The starting design is a 120-residue nanobody modelled against a nucleoid-associated protein of the YbaB/EbfC family from Chloroflexota, with its three binding loops, CDR1 to CDR3, resting mainly on the target's strands. Structures and binding changes alike are computed here, and none is confirmed by measurement.

Target sequence: MSRQKNKPNKLSKGAGGIKGKFKQIQQLKQMQEEMKKTRSALAKEVVTVVSSEGGVTIEITGDQRVENILISKEFFASVDAKSLEDVLVKSVNEAIEQSQSLAASRLEKLTSGLGLGLS

Starting nanobody: QVQLQESGGGLVQPGGSLRLSCAASGSTDSILRTGWYRQAPGKQREQVATILRSGGPKYADSVKGRFTISRDNAKNTVYLQMNSLKPEDTAVYYCNARYVSSSGEVVDSWGQGTQVTVSS

A model of the two together, with the target as the first chain:
């Protein structure tokens, strides 16, 4: 059984142990508050995706709620229903991917900034 | 391009009401959302209310239940009905439209601002 480096090296186990547990509880509470702030901020952040062909624009929040879809008059006049459906599927999936990337980036910054060594 | 013209500001007593109007012109079919922001002296501009092209309205917590945003698509005009006004609502109110330009870029346009003063 490999020994953890820090267990046998704690010099003030009595008072330090109590302070250590209290500090861990405070860090957990801080992390919970930061997670709540992060989720709330993501719900207010908007990512905008414009289709590669142009003509379709989608706004999606950082918590993956689609808020707007704009189809330009020019594009609508130039396509049939099947073509529009294909563009919409592609554009909605791109919006979801960008929203997921935004959420992942915010969570990575949060865990990195708190010094969590979970790998 | 989208241009915005605001109207309806003024001086009102606490508890009073005002209705702001924001008339949009130009490429109005490309508008994704239209909203109202306000800026009091010495403070940052803050969102008040927004109405989405295909969604319902959104409000800042400080104005929920007192302000109502609505849209008249025939007139390309967005309204802000402000009821139960308080001195802390005193600010310059700006209309904003987010739209997609002819080059496919997402752009914001701002009105000139209209003063709302709530004082006893």
């Amino acid at each position: 059984m490999s020994r953890q480096k820090n267990k046998p090296n704690k010099l003030s186990k009595g008072a330090g142990g109590i302070k250590g547990k209290f500090k861990q509880i405070q860090q957990l509470k801080q992390m919970q508050e930061e997670m709540k702030k992060t989720r709330s901020a993501l719900a207010k952040e908007v990512v905008t995706v414009v289709s590669s062909e142009g003509g379709v624009t989608i706004e999606i929040t950082g918590d993956q709620r689609v808020e707007n879809i704009l189809i330009s008059k020019e594009f609508f006049a130039s396509v049939d229903a099947k073509s529009l459906e294909d563009v919409l599927v592609k554009s909605v999936n791109e919006a979801i991917e960008q929203s997921q990337s935004l959420a992942a980036s915010r969570l990575e910054k949060l865990t990195s900034g708190l010094g969590l060594g979970l790998s | 391009q989208v241009q915005l013209q605001e109207s309806g500001g003024g001086l009102v007593q606490p508890g009073g009401s005002l209705r702001l109007s924001c008339a949009a012109s130009g490429s109005t079919d490309s508008i994704l959302r239209t909203g109202w922001y306000r800026q009091a002296p010495g403070k940052q501009r803050e969102q008040v209310a927004t109405i989405l092209r295909s969604g319902g309205p959104k409000y800042a917590d400080s104005v929920k239940g007192r302000f109502t945003i609505s849209r008249d698509n025939a007139k390309n005009t967005v309204y802000l009905q402000m009821n139960s006004l308080k001195p802390e609502d005193t600010a310059v109110y700006y209309c904003n439209a987010r739209y997609v330009s002819s080059s496919g870029e997402v752009v914001d346009s701002w009105g000139q601002g209209t003063q709302v003063t709530v004082s006893s």

Numbering runs sequentially along each chain, not by an antibody scheme. In CDR1, Asp29 pairs with target Lys73, Arg33 forms salt bridges to target Glu59 and Glu67, and Leu32 lies against target Thr57, Glu59 and Leu70. Leu32, Arg53 and Ser54 all make backbone hydrogen bonds with target Asn68. In CDR2, Arg53 also touches target Leu70, while Leu52 and Lys58 meet target Glu67. In CDR3, Val100 covers target Thr57 and Leu70, and Val106 rests on target Thr48.

Each step swaps nanobody residues in the parent, the best design so far.

Problem: Is this binder improved by Gly56Leu in CDR2?

Solution: It is predicted to be, and the swap is kept. Neither glycine nor leucine holds a steady target contact, and Ser54 loses its hydrogen bonds to target Asn68, so the contacts do not explain the gain.

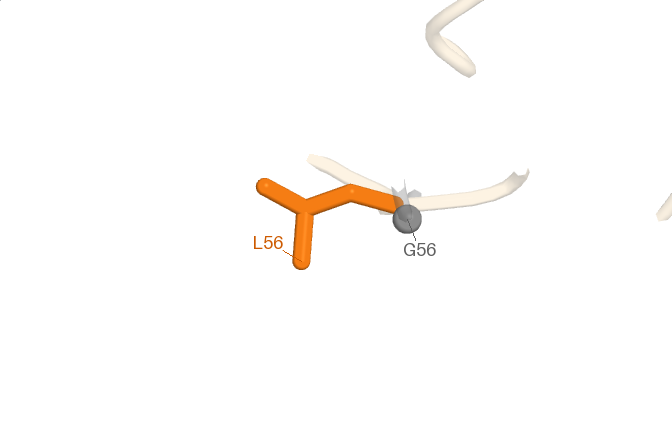
Gly56Leu, with no target residue close enough to draw; close-ups show old side chains gray, new ones orange and target residues blue. Each close-up shows one of several predicted models, with close polar atoms joined by dashes; the text counts only contacts that most of the models share.

Problem: Label Arg53His, in CDR2, as a predicted gain, loss or neutral change.

Solution: A predicted gain, carried forward. Histidine stays against target Leu70 but gives up arginine's backbone hydrogen bond to target Asn68. Leu52 now touches that asparagine, and Ser54 bonds to it and to the backbone of target Glu67, although Val100 leaves target Leu70. The compact ring may let CDR2 settle along the strand.

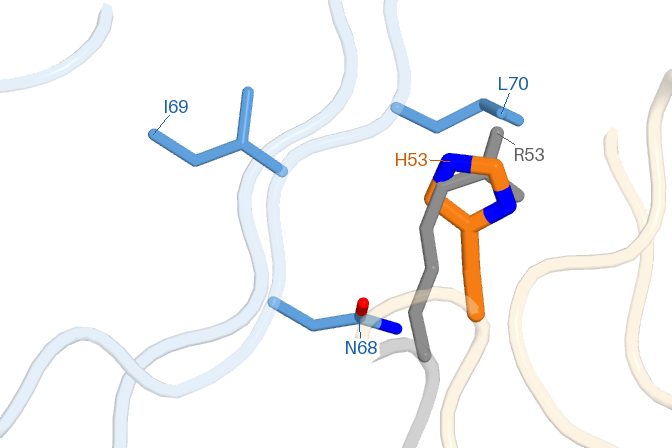
Arg53His beside target Asn68, Ile69 and Leu70.

Problem: How does a variant with Pro57Lys in CDR2 and Arg98Lys, Gly104Asn and Val107Leu in CDR3 compare with the parent?

Solution: It outperforms the parent in predicted affinity and replaces it. Asn104 sits against target Val50, which glycine only grazed, while Ser54 gains packing on target Asn68 and Leu56 on target Glu67. Position 98 still just brushes target Glu59, and positions 57 and 107 have no steady contact. Closer packing may help, but no single swap can be credited.

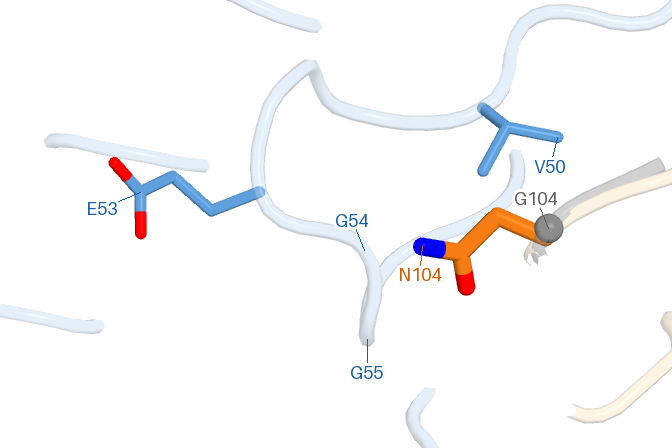
Gly104Asn near target Val50, Glu53, Gly54 and Gly55.

Problem: Do Thr34Ile, Leu56Lys, Asn104Tyr and Asp108His together improve the binder?

Solution: It appears not; predicted binding is about the same, so the parent stays. Lys56 trades packing for a salt bridge to target Glu67, Tyr104 moves from target Val50 to Glu53 and Gly54, and Lys98 engages target Thr48 and Glu59. Positions 34 and 108 remain without steady contacts. Extra salt bridges need not bring a net benefit.

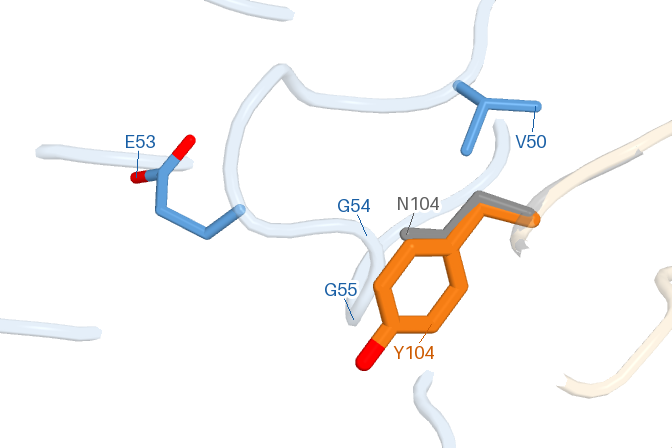
Asn104Tyr near target Val50, Glu53 and Gly54.

Problem: Is Val100Tyr, in CDR3, a gain, a loss or neutral?

Solution: A large predicted loss. Valine rests on target Thr57, whereas tyrosine lies against target Val50 instead. The aromatic ring is probably too bulky for the space that the short, branched side chain fills.

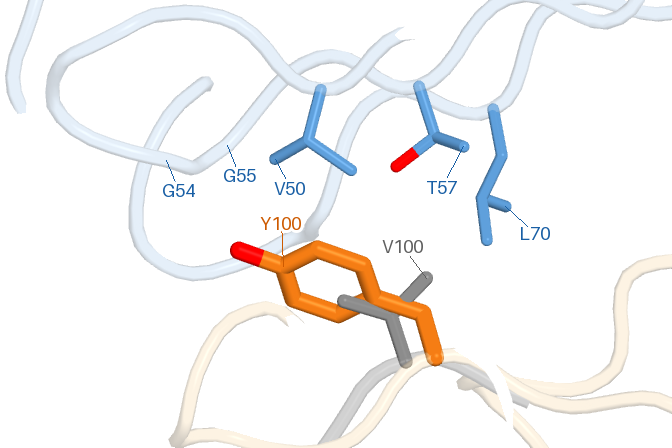
Val100Tyr among target Val50, Thr57 and Leu70.

Problem: How does the combination of Arg33Ser, His53Leu, Lys58Asn and Lys98Arg compare with the parent?

Solution: It falls far short in predicted affinity. Ser33 loses both salt bridges, and Asn58 loses the one to target Glu67. Leu53 shifts from target Leu70 to Asn68, and Leu32 and Ser54 each lose a hydrogen bond. Arg98 gains bonds to target Thr48 and Glu59, but these apparently cannot make up for removing two positive charges from an acidic patch.

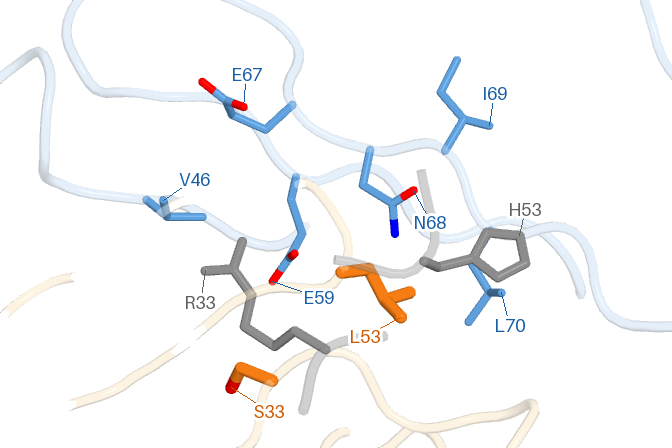
His53Leu and Arg33Ser with target Glu59, Glu67, Asn68 and Leu70.

Problem: Is the binder improved by Val106Thr in CDR3?

Solution: Apparently not; the prediction hardly moves. Threonine, similar in shape but more polar, only skims target Thr48 and Val50, where valine sat against Thr48. Lys98 picks up bonds to target Thr48 and Glu59, perhaps offsetting the looser fit.

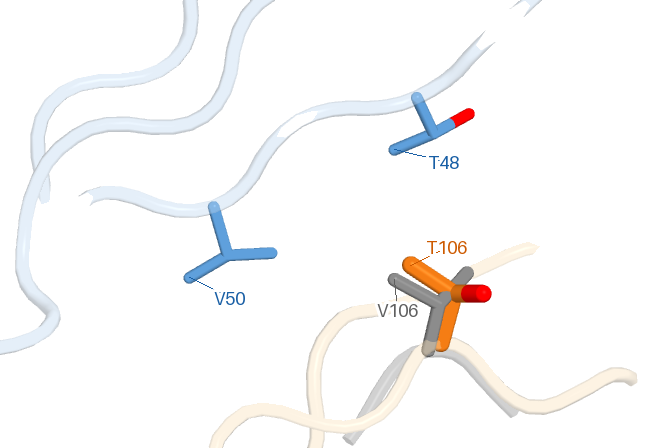
Val106Thr beside target Thr48 and Val50.

Problem: Classify Ser30Met, Arg33Lys, His53Phe and Leu56Val, taken together, as gain, loss or neutral.

Solution: A predicted loss. Lys33 keeps the bridge to target Glu59 but not to Glu67, Val56 scarcely reaches target Glu67, and Leu32 comes off target Glu59. Phe53 preserves the contact with target Leu70, and Met30 finds target Ser72. Arginine's broad charged tip may span two carboxylates better than lysine's, though that swap is not isolated.

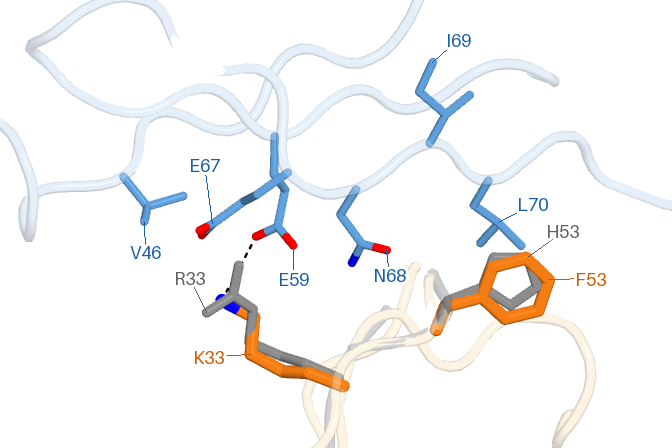
Arg33Lys and His53Phe with target Glu59, Glu67 and Leu70.

Problem: Where do His53Val, Ser54His, Val100Thr and Asn104Phe leave the design relative to the parent?

Solution: Far behind in predicted binding. Val53 retains only a glancing contact with target Leu70, His54 lacks the backbone hydrogen bond to target Asn68, and Leu56 leaves target Glu67. Thr100 still meets target Thr57, while Phe104 moves from target Val50 to Glu53 and Gly54. A loosened CDR2 is a plausible cause.

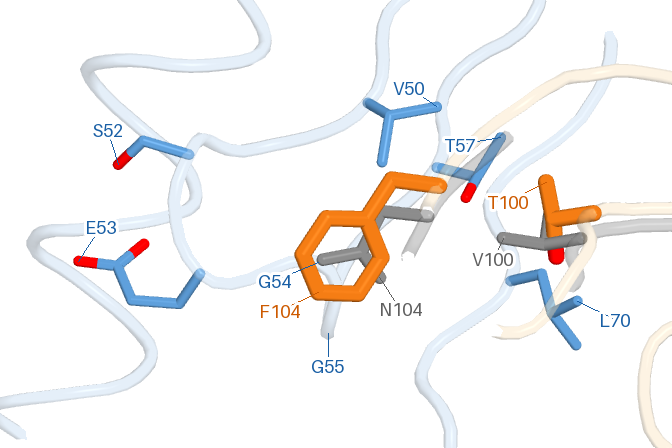
Asn104Phe and Val100Thr with target Val50, Glu53, Gly54 and Thr57.

Problem: Is the binder improved by Asp29Tyr, Arg33Leu, Leu52Ile and Ser54Thr?

Solution: It appears not; predicted binding worsens sharply, and the model finds no reliable placement, so new contacts cannot be read. The swaps remove the charges that paired with target Lys73, Glu59 and Glu67 and add branching beside target Asn68. Either could contribute.

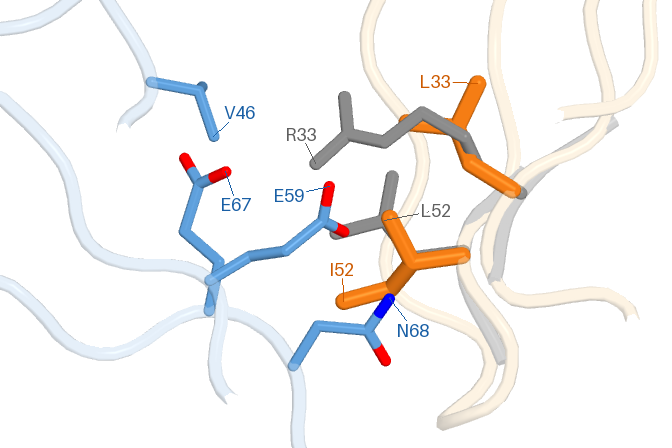
Arg33Leu and Leu52Ile, laid onto the parent's pose, near target Glu59, Glu67 and Asn68.

Problem: Label Ser54Ala, in CDR2, as gain, loss or neutral.

Solution: Neutral, by prediction. Alanine lacks serine's hydroxyl and loses the bond to the backbone of target Glu67, but keeps both the packing and the backbone hydrogen bond with target Asn68. The hydroxyl therefore seems dispensable.

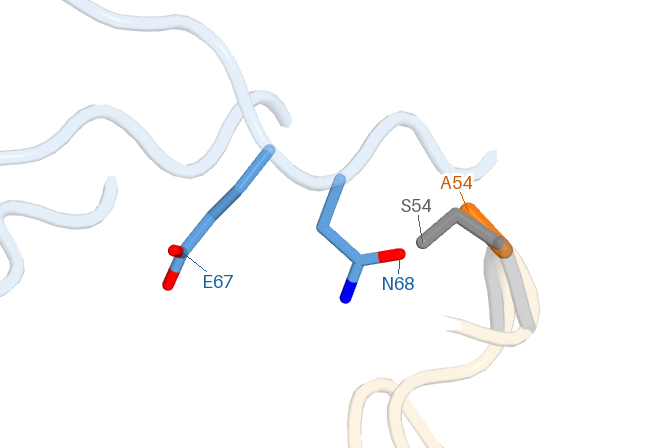
Ser54Ala beside target Glu67 and Asn68.

Problem: How does Leu56Lys alone compare with the parent?

Solution: It matches the parent closely in predicted affinity. Packing against target Glu67 becomes a salt bridge. Arg33 and Lys58 already pair with that glutamate, so a third positive partner may add little.

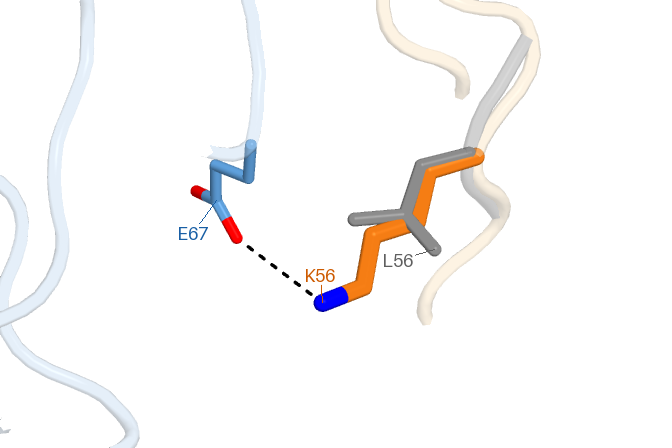
Leu56Lys beside target Glu67.

Problem: Do Ser30Lys, Leu32Met, Leu52Ile and Ser54Arg improve the binder?

Solution: It appears not; the modelled binding is much worse. Met32 preserves leucine's contacts, and Lys30 pairs with target Glu74, but Asp29 now lies near that same negative charge. Arg54 loses serine's hydrogen bonds, Ile52 and Leu56 lose target Glu67, and Asn104 leaves target Val50. The long arginine may pry CDR2 from the strand, although the swaps cannot be separated.

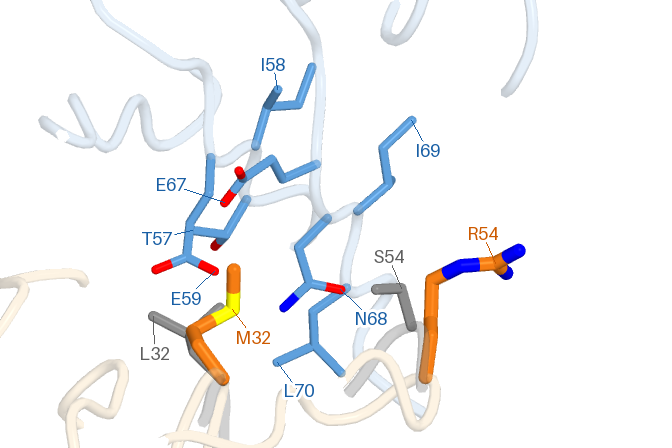
Leu32Met and Ser54Arg with target Thr57, Glu59, Glu67, Asn68 and Leu70.

Problem: Is Asn104Asp, in CDR3, a gain, a loss or neutral?

Solution: It is computed to be neutral. Aspartate has nearly the same shape as asparagine and rests on target Val50 in the same way, suggesting that this position tolerates a negative charge.

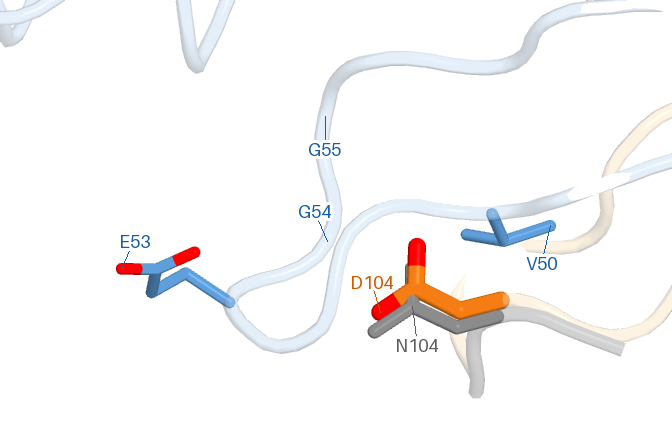
Asn104Asp near target Val50 and Glu53.

Problem: How does Leu56Gly, which restores the starting residue, compare with the parent?

Solution: The two are about level in predicted affinity, so leucine stays. Glycine gives up the contact with target Glu67 at no evident cost. Whatever leucine offers in the first step seems unnecessary alongside the later swaps.

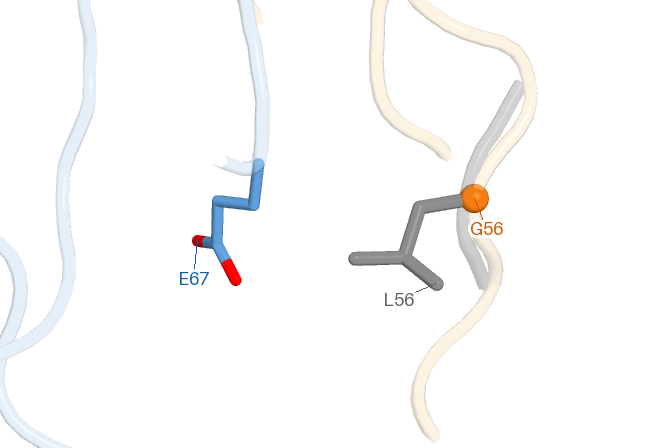
Leu56Gly beside target Glu67.

Problem: Is the binder improved by Asp29Val, Leu32Ile, Leu52Trp and Asn104Gly?

Solution: Apparently not; predicted binding drops steeply, and the docking is too uncertain to assign contacts. Val29 cannot form aspartate's salt bridge to target Lys73, and Gly104 has no side chain to offer target Val50. Reshaping the two leucines that lay along the target's strands might also spoil the fit.

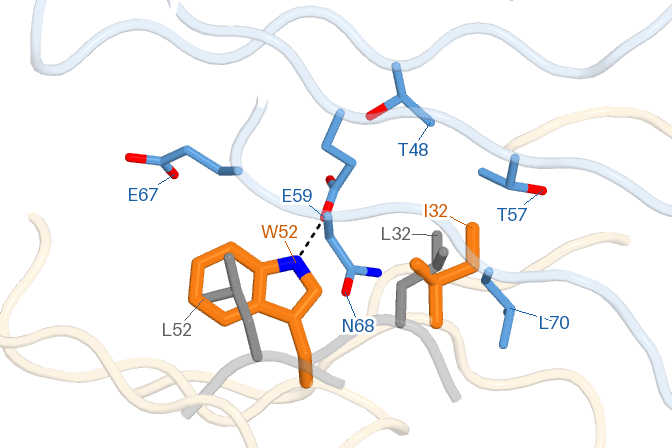
Leu32Ile and Leu52Trp with target Thr57, Glu59, Glu67, Asn68 and Leu70.

Problem: Label the variant with Asp29Asn, Ile31Ala, Arg33Trp and Leu56Phe as gain, loss or neutral.

Solution: A large predicted loss, with no dependable binding pose. In the parent, Ile31 only brushes target Leu70 and Leu56 touches target Glu67, while Asp29 and Arg33 supply CDR1's salt bridges. Neutralizing those two is a likely cause, though an unproven one.

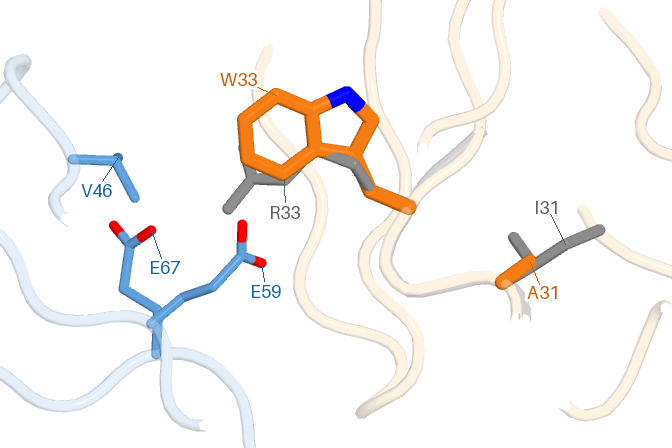
Arg33Trp and Ile31Ala, laid onto the parent's pose, near target Val46, Glu59 and Glu67.

The best design is the one from the third step, carrying Arg53His, Gly56Leu, Pro57Lys, Arg98Lys, Gly104Asn and Val107Leu. It is predicted to bind far better than the start, with a confidently modelled interface.

Final nanobody: QVQLQESGGGLVQPGGSLRLSCAASGSTDSILRTGWYRQAPGKQREQVATILHSGLKKYADSVKGRFTISRDNAKNTVYLQMNSLKPEDTAVYYCNAKYVSSSNEVLDSWGQGTQVTVSS

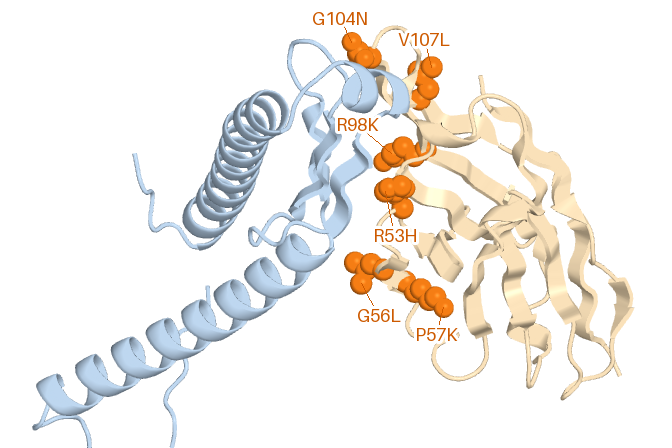
The final complex, with the target pale blue, the binder pale orange and side chains that differ from the start as orange spheres.

The predictions favor a binder that matches the target's charges and lies close along its strands. In CDR1 that means Arg33 spanning target Glu59 and Glu67, Asp29 facing target Lys73, and Leu32 covering target Thr57, Glu59 and Leu70. Every variant altering one of these fares worse, though always with other swaps present. In CDR2, the models favor Leu52 and Lys58 at target Glu67, histidine over arginine at 53 against target Leu70, and a small serine or alanine at 54 beside target Asn68. In CDR3, they favor a compact valine at 100 on target Thr57.

Position 56 tolerates leucine, lysine or glycine, 104 asparagine or aspartate, and 106 valine or threonine. The predictions argue against tyrosine at 100 and, less directly, against bulk at 54 or stripping the charges from 29 and 33. They give little reason to add salt bridges around the already paired target glutamates.